Side-chain changes in a minibinder against an AraC effector-binding domain

The binder covered a surface made of a helix, the proline- and glycine-containing loop that follows it, and a separate loop bearing acidic side chains. This surface belonged to an AraC effector-binding domain-containing protein from Corynebacterium, and the binder was an 80-residue helical miniprotein. All structures and binding changes were computed by prediction, and none was measured in the lab.

Target sequence: MYLLNPPVTEPEILTVNEIPTVVAVFDNHPMNDMPAAFDQTYQVLFPTLGAKGIAPIGPGFALYTSEPTDTVSFEVGIPVSQPLEGDVSAANGIVLKNSVVPAGKIARISHIGSFDGLSQAWGSFVEALESAGHEIDMPCWEVYVTEPSPDMDPATLQTDLYVLLK

Starting binder sequence: SLIEFVKENADSPEGLKKVLPIIMELMEEGDLKLVFELLIALFSQSDEIYKRFVEVMKENLTPEEYQEAKFIVRGAYQAR

Each step altered the binder in the best design so far and was compared with that design.

Step 1 combined I40->W and F71->S, which were annotated as strongly affinity-reducing in the prediction. Binder I40, in helix 3, had only grazed target P47, whereas F71, in helix 5, had lain against target L4, P56, I57, G58 and P59. The variant had no reliable pose. Replacing a large ring with a small polar group probably emptied that nonpolar patch, although the bulky tryptophan may also have contributed. Both changes were discarded.

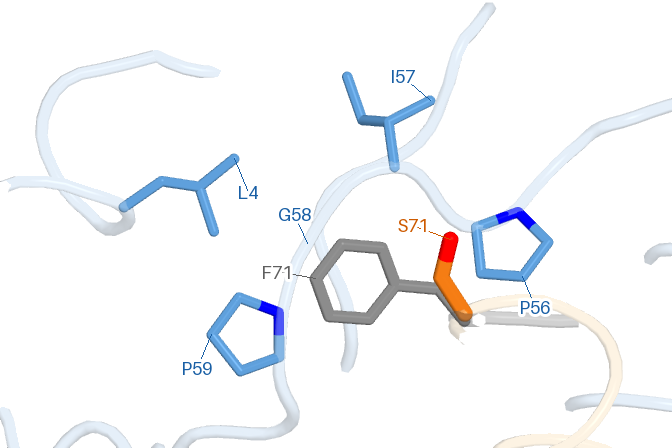
F71->S laid onto the earlier pose near target L4 and P56 to P59, with the old side chain gray, the new one orange and target residues blue. Throughout, dashed lines are the polar contacts of just the one model drawn; the text follows the consensus of the predictions, so the two can differ.

In step 2, the complex bearing Y50->R was predicted to be looser. The tyrosine, in binder helix 4, had hydrogen-bonded to target E147. Arginine might seem a natural partner for glutamate, but it made no lasting contact, and binder F71 also lost target I57. Tyrosine was retained.

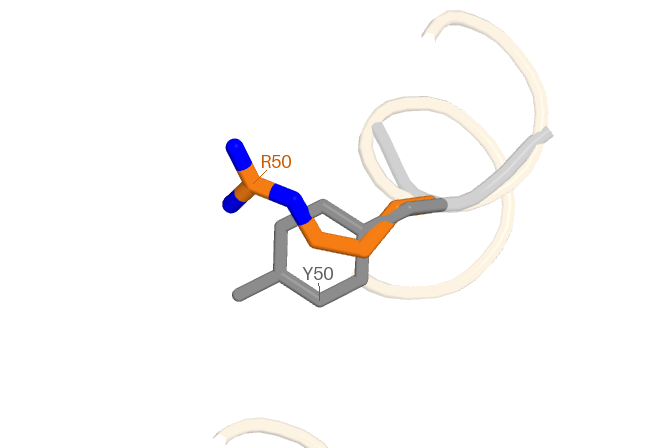
Y50->R, with the old binder laid onto the new pose.

Step 3 tested L32->S, and the computed outcome was a destabilized complex. The leucine, in binder helix 3, had rested on target G50, G53 and A55, while serine only brushed A55, I57 and S81. The pose moved, binder K70 gained a hydrogen bond to the backbone of target V145, and F71 lost target I57. A hydroxyl was probably a poor cover for this shallow surface, and the change was dropped.

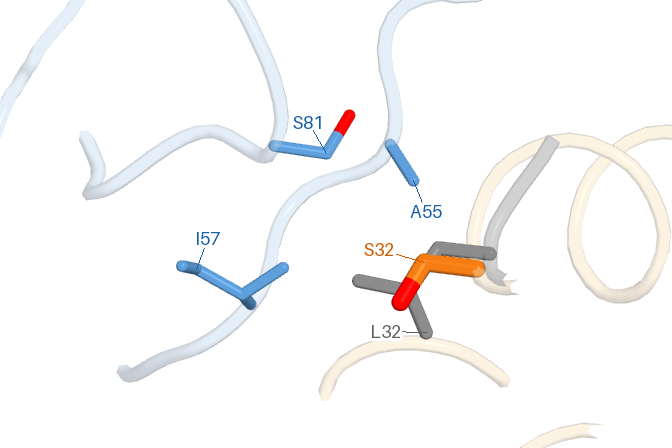
L32->S near target A55, I57 and S81, with the old binder laid onto the new pose.

Introducing R74->Q and Q78->M in step 4 gave a large improvement in predicted binding. Both lay in binder helix 5. R74 had packed against target E147, and glutamine kept that contact while adding P148. Q78 had touched only target F46, whereas methionine reached Y42, F46 and P148. Binder Y66 gained a hydrogen bond to target E147, and A79 lost target F46. A flexible nonpolar chain plausibly suited the aromatic and proline rings, but neither change was tested alone. Both were carried forward.

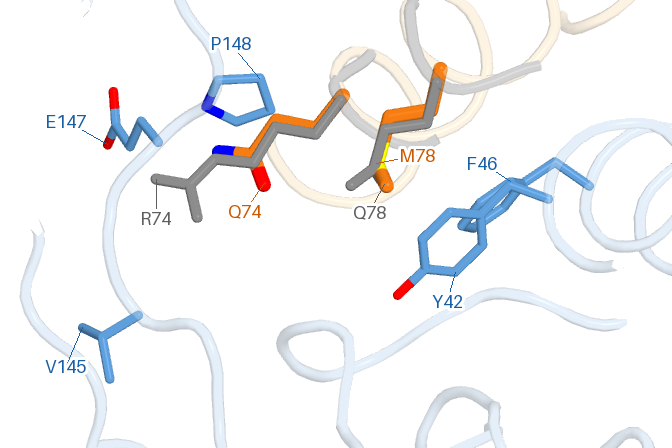
R74->Q and Q78->M beside target Y42, F46, V145, E147 and P148.

The verdict on M78->E in step 5 was reduced predicted binding. Glutamate kept target F46, lost Y42 and P148, and brought its negative charge close to target E147. The binder shifted, with F36 taking up target L49, I54 and A55 as L32 left G50, G53 and I54. Lost nonpolar packing and charge repulsion were both likely causes. Methionine stayed.

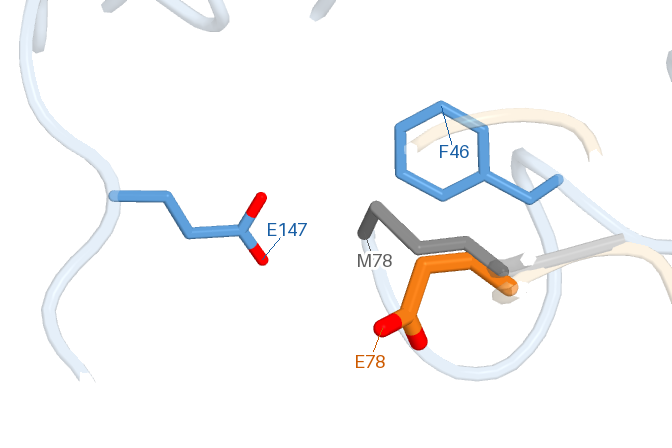
M78->E near target F46 and E147, with the old binder laid onto the new pose.

With D11->G and Y50->R swapped in at step 6, the design was modelled as a much weaker binder. Position 11, in a binder loop, had no persistent target contact before or after. In the best design so far, Y50 hydrogen-bonded to the backbone of target P148 and packed on P150, but arginine merely skimmed P148 and S149. The salt bridge from binder K58 to target E147 and the contact of M78 with target P148 also disappeared. The result agreed with step 2, although glycine may have added to the cost. Neither change was kept.

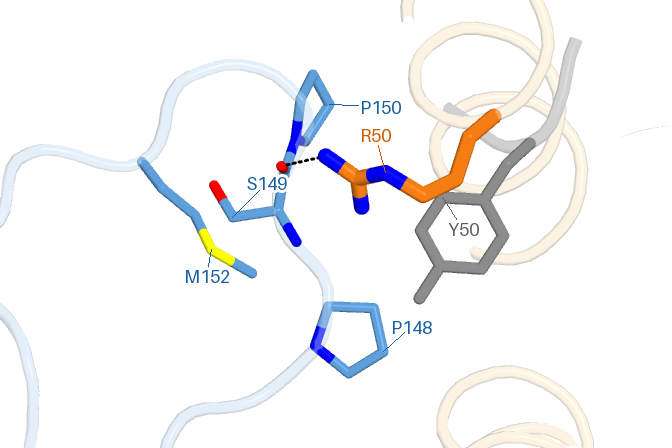
Y50->R beside target P148, S149, P150 and M152.

In step 7, F71->Y was annotated as roughly neutral for predicted affinity. Tyrosine covered the same target residues as phenylalanine, L4 and P56 to P59, suggesting that the ring mattered and an added hydroxyl was tolerated. Binder K70 gained a salt bridge to target E147, while M78 lost target P148. Phenylalanine was retained.

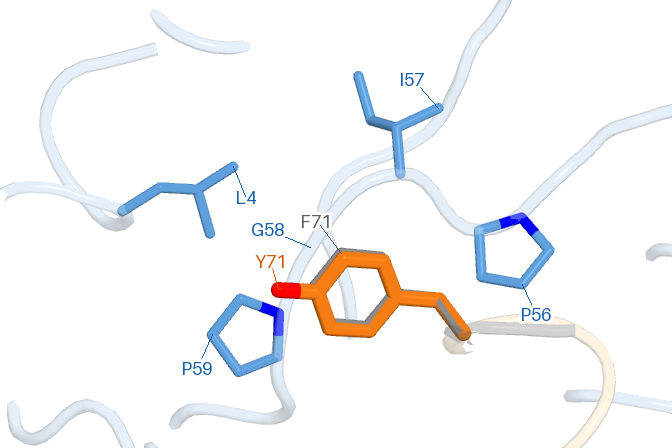
F71->Y against target L4 and P56 to P59.

Step 8 paired Y50->R with F71->Y, and the complex was expected to be much looser. Y71 again preserved the ring contacts. R50 formed a salt bridge with target E147 in place of the tyrosine's contacts with P148 and P150. However, binder K51 lost its salt bridge to target D151, and K58 and Y66 lost their bonds to E147. Since F71->Y alone had been neutral, arginine was the likelier cause, its new ion pair apparently failing to replace the interactions lost. The pair was rejected.

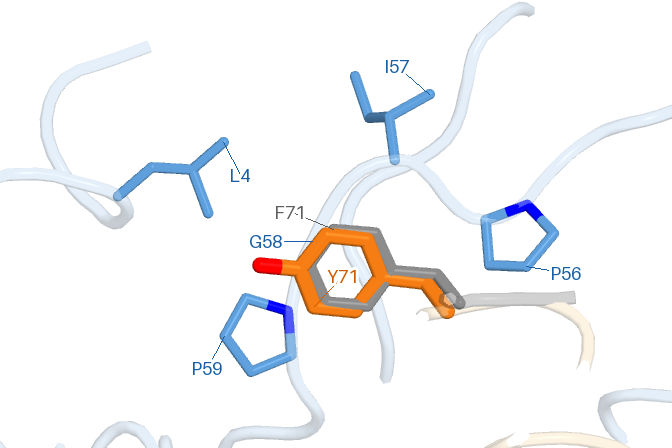
F71->Y in the double variant, against target L4 and P56 to P59.

The modelled outcome of F36->L in step 9 was a less stable complex. The phenylalanine, in binder helix 3, had lain across target F46 and G50, and leucine kept only F46. Binder M78 also lost target P148. The branched side chain may have fitted the target helix less well than the flat ring, and it was not adopted.

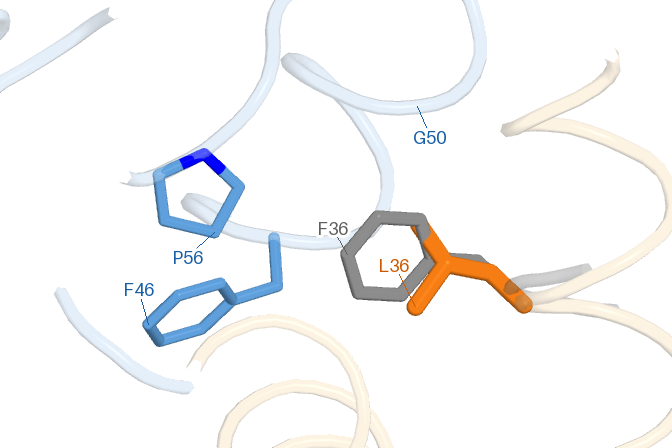
F36->L near target F46, G50 and P56.

Introducing F36->M and K70->H in step 10 produced no appreciable shift in predicted binding. Methionine, like leucine, touched target F46 but not G50, and position 70 in binder helix 5 only grazed target E147 with either side chain. The contacts therefore did not explain the difference from step 9. Methionine's flexibility may have helped, or histidine may have offset a loss. Neither was carried forward.

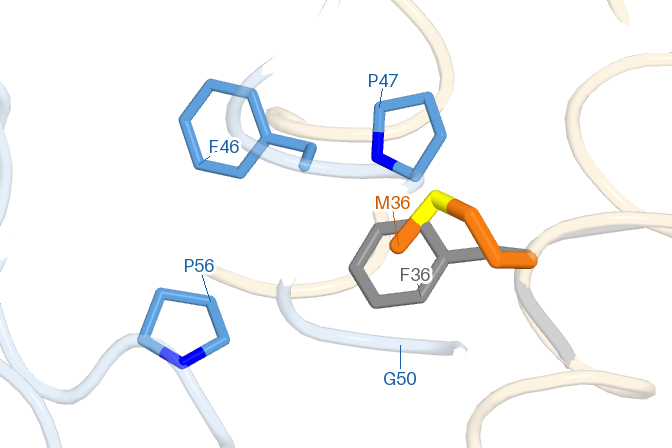
F36->M near target F46, P47, G50 and P56.

For Q45->E with F71->V in step 11, the computed verdict was sharply reduced binding. No dependable pose was obtained. Binder Q45, in helix 3, had made no regular target contact, so suspicion fell on the loss of the ring from target L4 and P56 to P59. Valine is nonpolar but was probably too small to span that patch, though the added charge could not be excluded as a cause. Both changes were discarded.

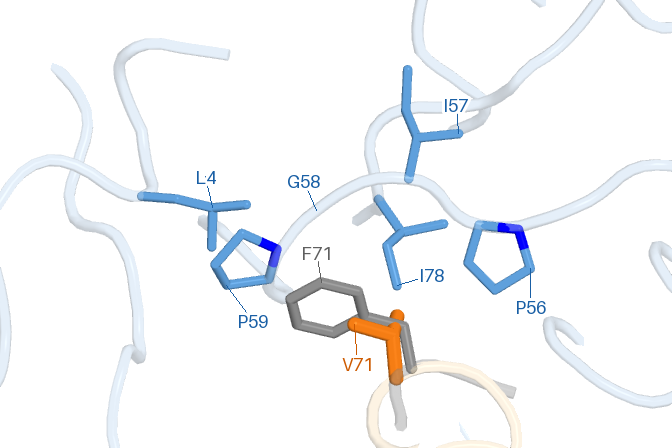
F71->V laid onto the earlier pose near target L4, P56 to P59 and I78.

Swapping in K58->A at step 12 gave a design predicted to bind much like the best design so far. The lysine, in binder helix 4, had formed a salt bridge with target E147, whereas alanine made no stable contact. Binder M78 also lost target P148. The ion pair seemed dispensable, perhaps because water competed for both charges. Lysine nevertheless remained.

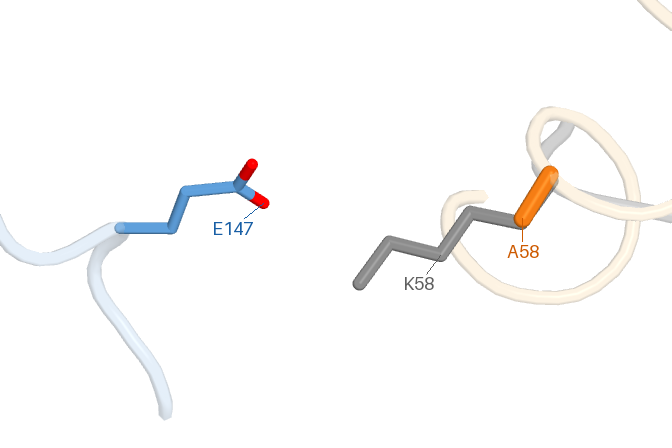
K58->A near target E147.

In step 13, L32->Q was annotated as strongly affinity-reducing in the model. Leucine had covered target G50, G53, I54 and A55, while glutamine reached only G53. A new salt bridge from binder K70 to target E147 did not compensate. As with serine, a polar group seemed ill suited to this site, and the change was dropped.

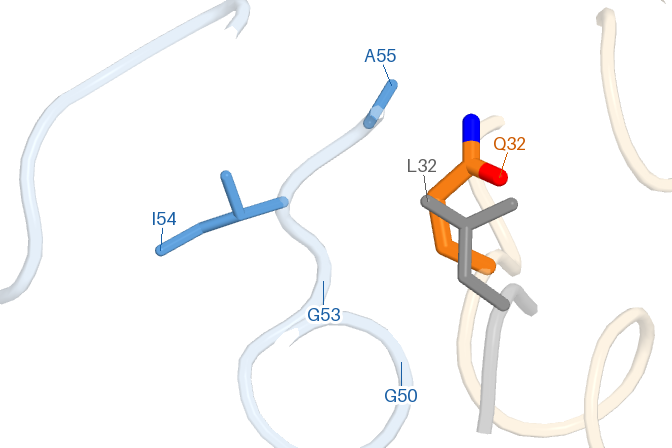
L32->Q near target G50, G53, I54 and A55.

In step 14, the complex bearing L32->A and I40->E was predicted to be about as tight as before. Alanine kept only target G53, and glutamate gave up the isoleucine's faint contact with target P47. Binder K33 lost its backbone hydrogen bond to target G50 and its contact with A51, and F36 traded target F46 for L49. Binder K70 paired with target E147, and A79 regained target F46. Alanine touched no more than glutamine had, suggesting that polarity mattered more than coverage, although I40->E complicated the comparison. Neither change was kept.

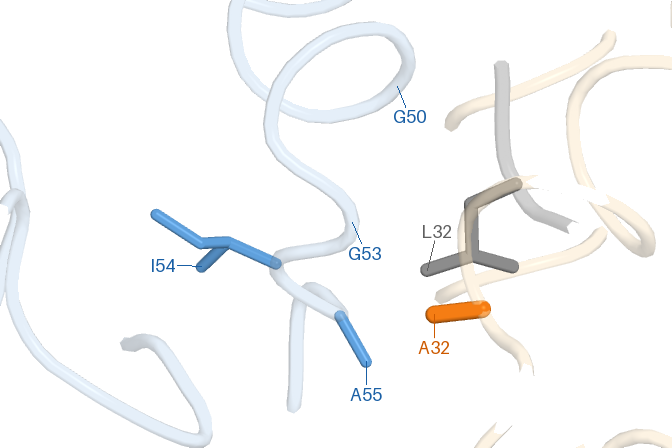
L32->A near target G50, G53, I54 and A55.

Step 15 tested L32->V, and the predicted outcome was a more stable complex. Valine retained target G53 and A55 but released G50 and I54. Binder I72 gained target A55, A79 regained F46, and K70 formed a salt bridge with E147. Binder K33 lost target G50 and A51, and F36 lost F46. Many of these shifts had also occurred in step 14, so they did not fully explain the gain. A compact nonpolar side chain may have let helix 5 settle closer. The change was kept.

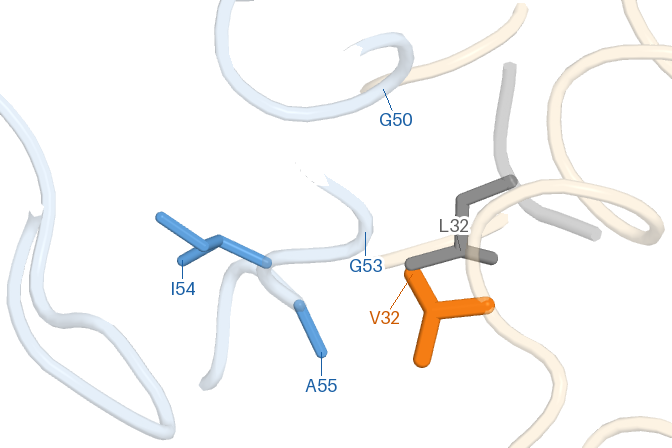
L32->V near target G50, G53, I54 and A55.

The best design overall carried L32->V, R74->Q and Q78->M. It had a confidently modelled interface and was predicted to bind far better than the starting design.

Final binder sequence: SLIEFVKENADSPEGLKKVLPIIMELMEEGDVKLVFELLIALFSQSDEIYKRFVEVMKENLTPEEYQEAKFIVQGAYMAR

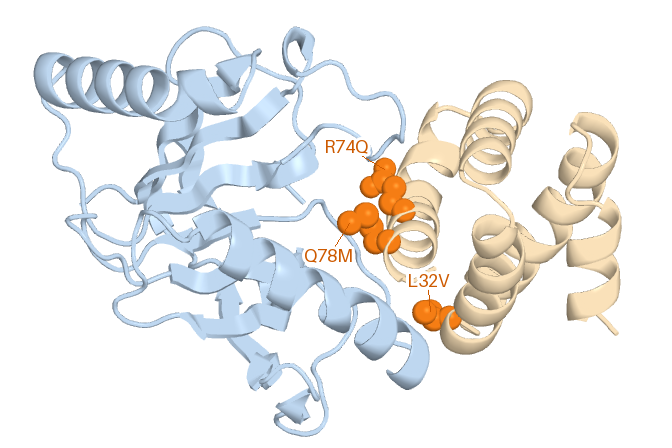
The whole final complex, with the target pale blue, the binder pale orange and side chains that differ from the start shown as orange spheres.

The predictions favored a binder that covered this target's nonpolar patches with well-sized side chains. They supported an aromatic ring at binder position 71 over target L4 and P56 to P59, and valine at 32 against target G53 and A55. They also favored methionine at 78 among target Y42, F46 and P148, accompanied by glutamine at 74. Tyrosine was preferred at binder position 50, by the backbone of target P148, and phenylalanine at 36, by target G50 and P56, with methionine a possible alternative there. Binder K51, K58, Y66 and K70 met target D151 or E147, but the K58 salt bridge appeared expendable, and new ion pairs did not reliably help. The predictions argued against polar residues at 32, leucine at 36, arginine at 50, glutamate at 78 and, on the evidence of paired changes, small side chains at 71.